Reading the interface of a minibinder against a trout beta-adaptin appendage protein

A phenylalanine lies at the heart of this site, on a beta strand among leucines and valines, where several strands of the starting binder converge. It belongs to the target, a rainbow trout protein containing a beta-adaptin appendage C-terminal subdomain. All structures and binding effects described here are computed, not measured.

Target sequence: MTSPFPSLCPLPLSLTPLFSSSSPSFSPFSECLLPEASVTVSLGVDFNDSTQAANFQLCTKEDQFSVSIQPAVGELFLPATMTEQDFRKEQGKLLGMNESSATITMAAENTTRQPISRQVATVANLGVVPSGQDNIHRFAGKTASSGALVLVTVELRELSAALITINTEKSVMGPMLLRDLKRALARA

Starting minibinder sequence: MKIEVRHRRGRIQIKITPESPEPVVIRLLASGNGIWRIDDPDDDLDSLDPGSPLRIVDVERPN

Folding the sequences together gives this model.
């Protein structure tokens, strides 16, 4: 009688499947794990400029674990660089339905350039656009999938007031970003 | 089984730690929004764009 071989991996350890965004798909990814050892599986998802959730299930013989990943809208942007003159030119093409704005009372910690820029970078991953005026802070980016411009202006006013303006052709994303920026910058 | 999920900007790391001495086969089934790919496990989520917070996802187990 021959010694039994350890049968720890009944299938290949990985597959390279291609998932479709137009319909649900199932793609096997099998990993054989030794006891007490850990493994990291790395996945990527292109959200297609949408905040709708991406879902997956991890299935074993006995269990099914569900995971749902809903991106914040700011996770859908990449930073862009441009001059103030180009910013104003592009902003002028993105008025009306492509513009969202709100006035807020700024939190005390968010009344100078560096804290404002840090909050905008954290929320939306936008690049800084130089401004000739100390009270106007401009930021620019592009959506990760289609490359559509996203322009943000934070204009400081009296009594800790500020006007936040979003300009983008992605009319659904603009109001979502405005909501997130108000939450990050405003007095609680 | 312990499952920890971290994600940032569409990159997802799933750390899987079995809690028993028996080997296990895990299948991943994806649905919903997005086009999915398998990334290089050597990518470092923490080095991606430091402006965005790293998100940790609660994994729901079946009842």
């Amino acid at each position: 009688m021959t010694s039994p071989f350890p049968s720890l991996c009944p299938l290949p350890l990985s597959l390279t499947p291609l998932f479709s965004s137009s319909s649900p798909s199932f793609s096997p990814f099998s990993e054989c794990l030794l006891p007490e050892a850990s493994v990291t599986v790395s996945l990527g998802v292109d959200f297609n400029d949408s905040t709708q959730a991406a879902n997956f299930q991890l299935c074993t013989k006995e269990d099914q674990f569900s995971v749902s990943i809903q991106p914040a809208v700011g996770e859908l942007f990449l930073p862009a660089t441009m001059t103030e003159q180009d910013f104003r030119k592009e902003q002028g093409k993105l008025l009306g339905m492509n513009e969202s704005s709100a006035t807020i009372t700024m939190a005390a910690e968010n009344t100078t350039r560096q804290p404002i820029s840090r909050q905008v970078a954290t929320v939306a991953n936008l690049g800084v656009v130089p401004s000739g005026q100390d009270n106007i802070h401009r930021f620019a980016g592009k959506t990760a999938s289609s490359g559509a411009l996203v322009l943000v202006t934070v204009e400081l006013r009296e009594l800790s007031a500020a006007l936040i303006t979003i300009n983008t052709e992605k009319s659904v994303m603009g109001p979502m970003l405005l909501r997130d920026l108000k939450r990050a910058l405003a007095r609680a | 089984m312990k499952i920890e999920v971290r994600h940032r900007r569409g990159r997802i790391q799933i750390k899987i730690t079995p809690e028993s001495p028996e080997p296990v086969v895990i299948r991943l089934l994806a649905s919903g929004n997005g086009i999915w790919r398998i990334d290089d496990p050597d990518d470092d989520l923490d080095s991606l764009d430091p402006g965005s917070p790293l998100r940790i996802v609660d994994v729901e187990r079946p009842n």

That phenylalanine is target F56, and binder I12, I14, L28 and W36 rest against it. Around this core, binder and target strands pair through backbone hydrogen bonds. Each variant is compared with the parent sequence, meaning the best design so far.

What happens with P to N at position 18, where the binder's second strand ends with proline against target L33? Predicted binding is improved, and the mutation is kept. Asparagine hydrogen-bonds to the backbone of target L33, packs on L33 and L34, and pairs its backbone with E36 and A37. Proline has no backbone NH to donate, so replacing it probably lets the strand pairing extend, with the short amide side chain adding an anchor.

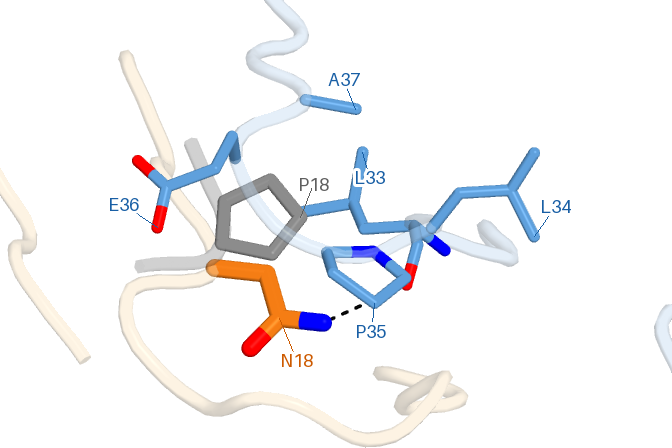
P to N at position 18 near target L33, L34, E36 and A37, with the old side chain gray, the new one orange and the target blue. These views use one predicted model apiece and draw its polar contacts as dashes; the text follows the consensus of the predictions, so the two can differ.

How about G to H at position 34 with I to T at position 35? The loop glycine pairs with the backbone of target D46, while the isoleucine packs on target P28, L43, V45 and F56. This variant is a better predicted binder and becomes the parent sequence. Histidine lies against target V45, F47, Q52 and A54 and hydrogen-bonds to the Q52 backbone. Threonine gives up the isoleucine's packing and takes over the D46 pairing, suggesting that the segment shifts to seat the ring. Neither mutation can be credited alone.

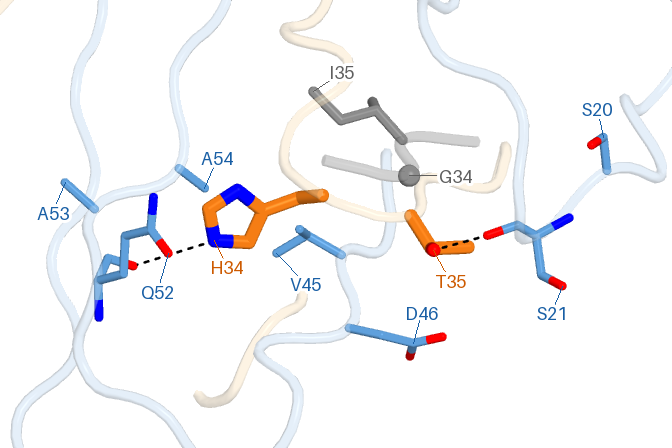
G to H at position 34 and I to T at position 35 near target V45, D46, Q52 and A54, with the old binder laid onto the new pose.

Consider N to R at position 18: what follows from replacing the asparagine that touches target L33, L34, E36 and A37? Predicted binding is reduced, so asparagine stays. Arginine preserves the backbone pairing with E36 and A37 but loses the L33 hydrogen bond and the packing. Backbone pairing alone therefore seems not to account for asparagine's advantage.

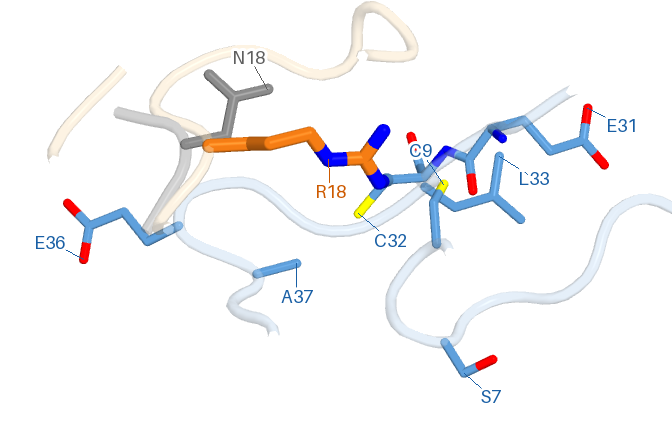
N to R at position 18, with target L33, E36 and A37.

What does S to Y at position 31 do, where the third strand packs and pairs with target N55? Predicted binding is unchanged, and the mutation is dropped. Tyrosine leaves N55 for target S23 and P24, perhaps an even trade.

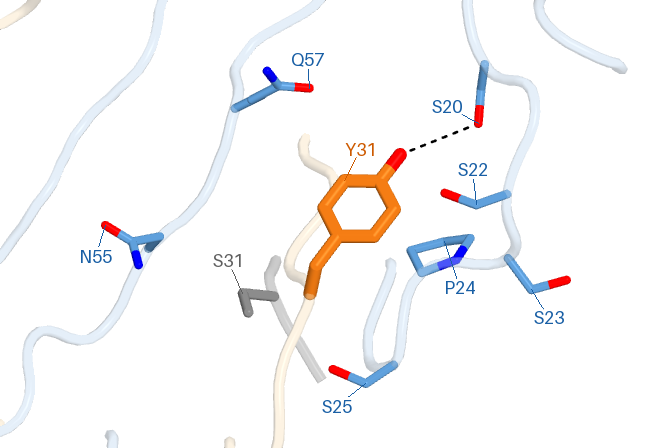
S to Y at position 31, with target S23, P24 and N55.

On the same strand, valine touches target C32, and arginine hydrogen-bonds to target S27 and pairs with C59. What comes of V to I at position 25 with R to A at position 27? The variant is about level by the score and is set aside. Isoleucine adds target F5 and P6, while alanine retains only the backbone pairing, so a gain may offset a loss.

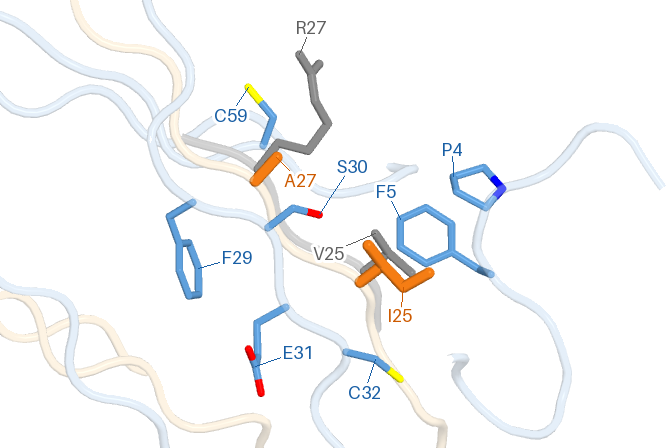
V to I at position 25 and R to A at position 27, with target F5, C32 and C59.

What about D to S at position 40 and E to W at position 60, loop residues that respectively graze target S42 and pair with the backbone of target S66? The pair is expected neither to help nor to hurt, and is not kept. Serine remains just as peripheral. Tryptophan holds the pairing and spreads over target S66, V67 and S68, a surface that may be too exposed to reward it.

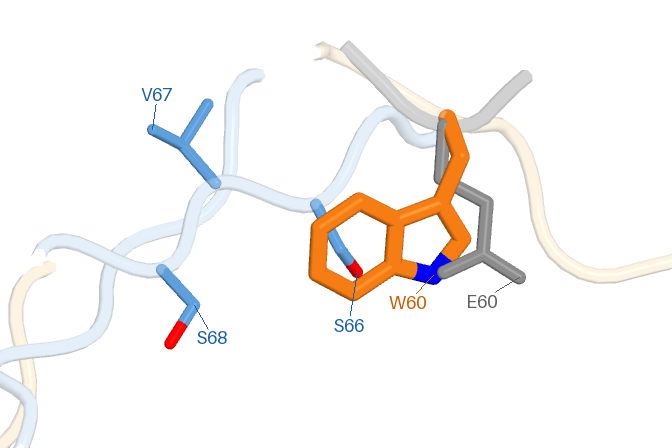
E to W at position 60, with target S66, V67 and S68.

And E to D at position 60, shortening the glutamate that pairs with target S66? Predicted binding holds steady, so glutamate remains. Aspartate makes the same backbone bond, which appears to be what this position contributes whatever its side chain.

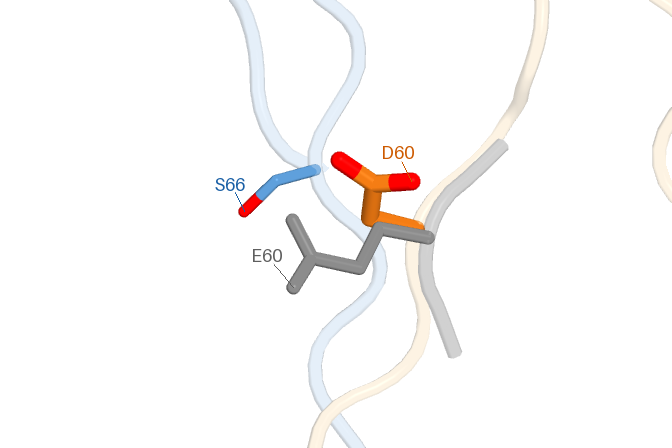
E to D at position 60, with target S66.

How does the design respond to G to N at position 10, a loop residue paired with the backbone of target V45? It is an equivalent predicted binder, and glycine stays. The pairing survives, possibly because asparagine can adopt many of the turn conformations that suit glycine.

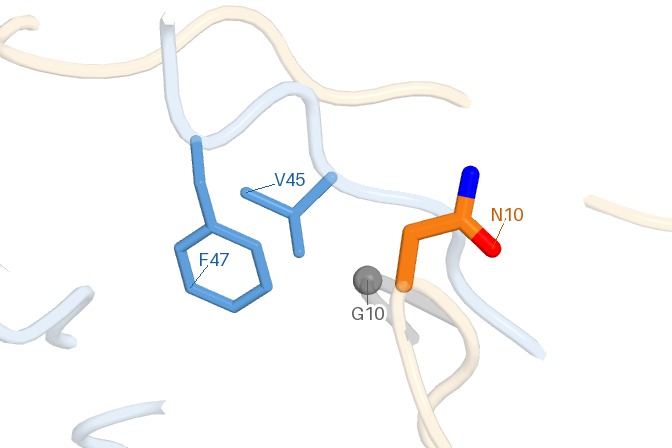
G to N at position 10, with target V45 and F47.

What is the effect of R to E at position 61, whose loop arginine rests on target F65? The charge reversal leaves predicted binding about the same and is not adopted. Glutamate hardly reaches F65, suggesting that this contact carries little weight.

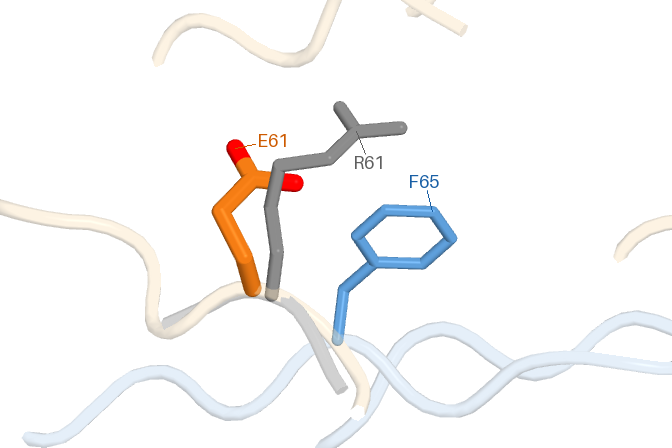
R to E at position 61, with target F65.

Back on the third strand, what results from I to L at position 26 with L to F at position 29? The isoleucine packs on target F29, L33, L58 and T60, and the leucine on target S27 and C59. By the score the variant ties with the parent sequence, which stands. The new leucine packs only on L33, and phenylalanine touches target C9 and C59. Both keep their backbone pairing, which may cushion the lost packing.

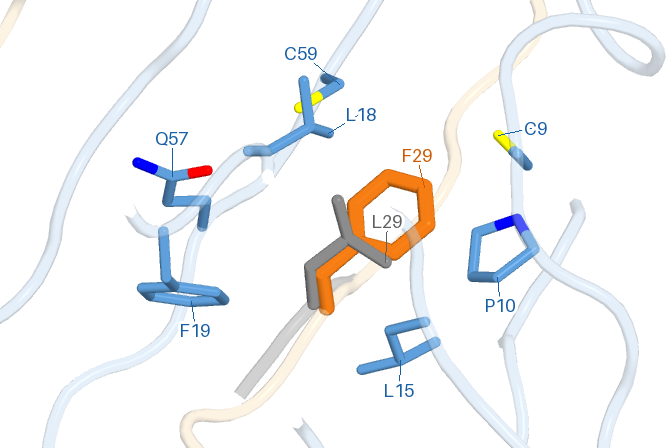
L to F at position 29, with target C9, Q57 and C59.

What of V to P at position 25, beside target C32, together with L to I at position 28, nestled among target P28, F29, L43, F56 and L58? Predicted binding barely moves, and neither is retained. Proline meets target F5 and L8 instead. Isoleucine exchanges target L43 for V41 and keeps the rest, plausibly filling the hydrophobic core equally well.

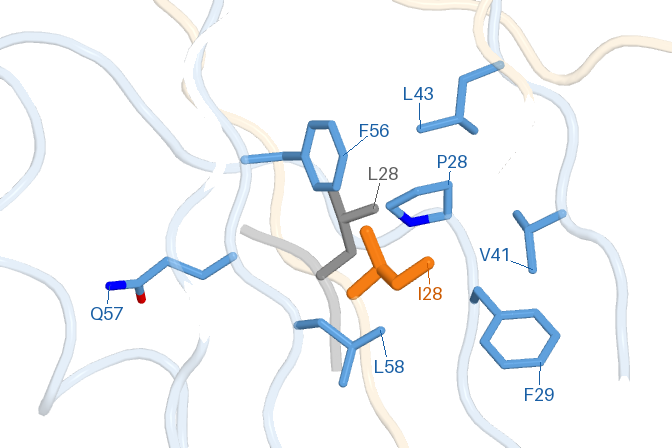
L to I at position 28, with target F29, V41, L43, F56 and L58.

What happens with V to A at position 59, where a loop valine packs on target F65 and V67? The variant is a comparable predicted binder and is passed over. Alanine only brushes these residues, and the contacts do not explain why that costs so little.

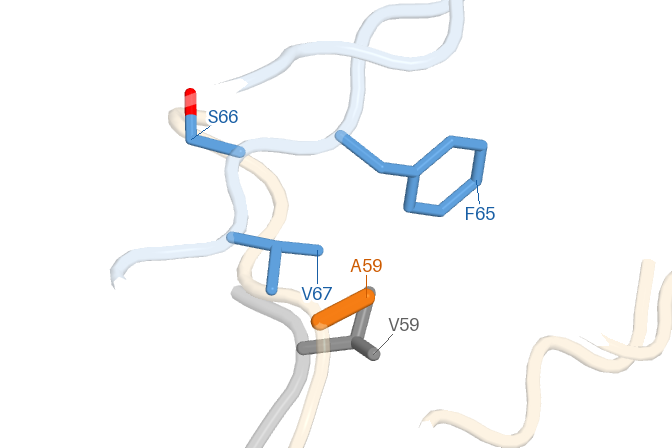
V to A at position 59, with target F65, S66 and V67.

Take G to H at position 32 with D to Q at position 39: how do they fare in loops where glycine pairs with target P24 and aspartate engages target S42, L43 and G44? Predicted binding is essentially unchanged, so both revert. Histidine adds packing on target S23 and P24, and glutamine trades a hydrogen bond to G44 for packing. The backbone pairings persist, perhaps explaining the tolerance.

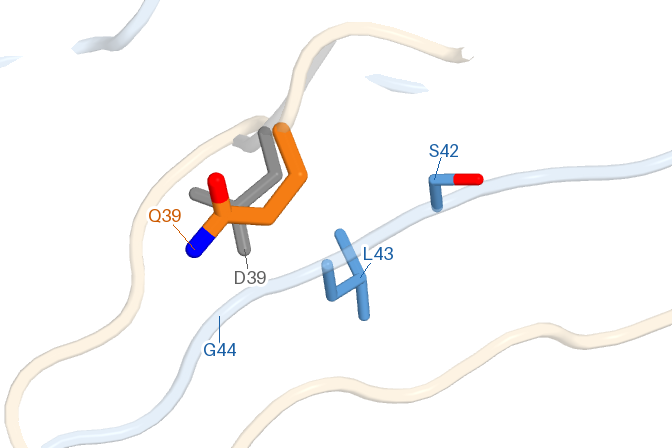
D to Q at position 39, with target S42, L43 and G44.

What does G to F at position 51 do in a loop that skims target A121, T122 and N125? No real change in binding is predicted, and glycine is retained. Even the large ring scarcely meets A121 and T122, so it apparently finds no pocket.

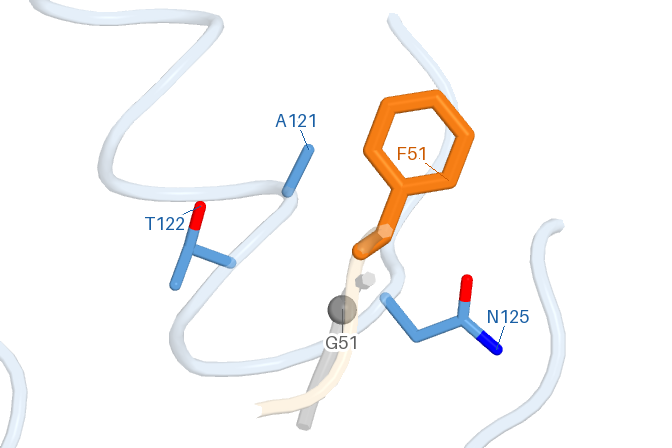
G to F at position 51, with target A121, T122 and N125.

How about H to Y at position 7, where the first strand's histidine packs on target F47 and I69? This mutation is expected to help and joins the parent sequence. Tyrosine keeps both contacts while also packing on and hydrogen-bonding to target E75. Its greater length likely lets the ring cover the hydrophobic patch while the hydroxyl reaches the glutamate.

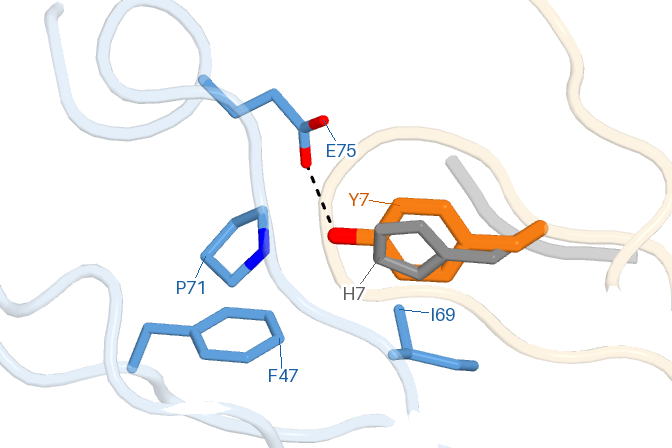
H to Y at position 7, with target F47, I69 and E75.

What follows from T to L at position 35, where threonine's only contact is backbone pairing with target D46? Predicted binding stays level, and threonine remains. Leucine keeps the pairing and adds target F19, S20 and S21, a loop that may be too flexible to repay the packing. With H34 present, position 35 seems not to need a polar side chain.

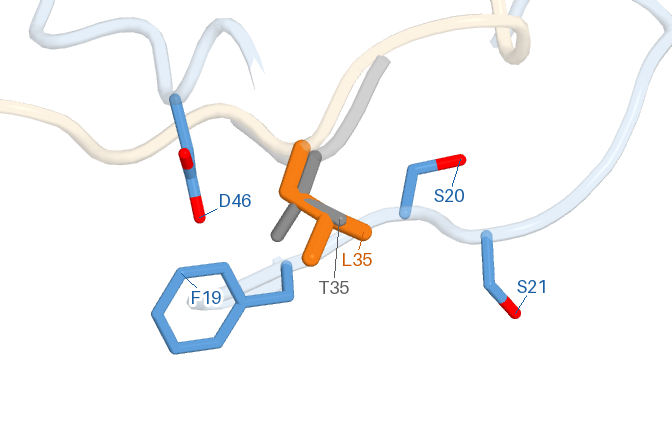
T to L at position 35, with target F19, S20, S21 and D46.

The best design carries Y7, N18, H34 and T35. It is a far better predicted binder than the start, and its interface is modelled with confidence.

Final sequence: MKIEVRYRRGRIQIKITNESPEPVVIRLLASGNHTWRIDDPDDDLDSLDPGSPLRIVDVERPN

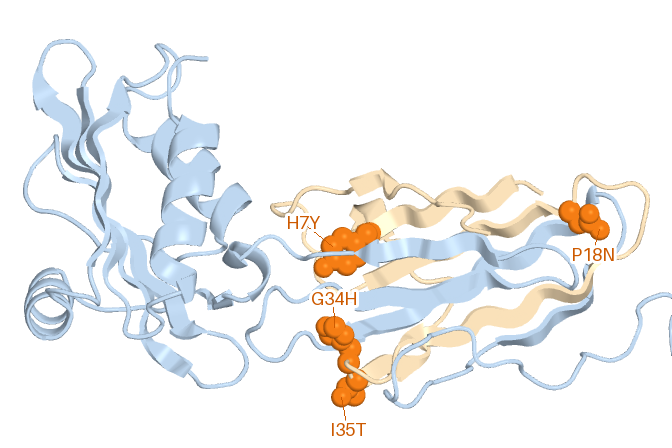
The final complex, with the target pale blue, the binder pale orange and the side chains that differ from the start as orange spheres.

The predictions favor a binder that pairs its strands with the target's and covers target L43, F56 and L58 with hydrophobic side chains. Binder I12, I14, I16, I26, L28 and W36 form that core, though most were never varied. Around it, they favor tyrosine at position 7 to link target F47 and I69 with E75, asparagine at 18 to hold the target L33 backbone, and histidine at 34 against target V45, F47, Q52 and A54, introduced together with threonine at 35. Avoid arginine or proline at 18, and expect little predicted gain from extra bulk at 31, 35, 51 or 60.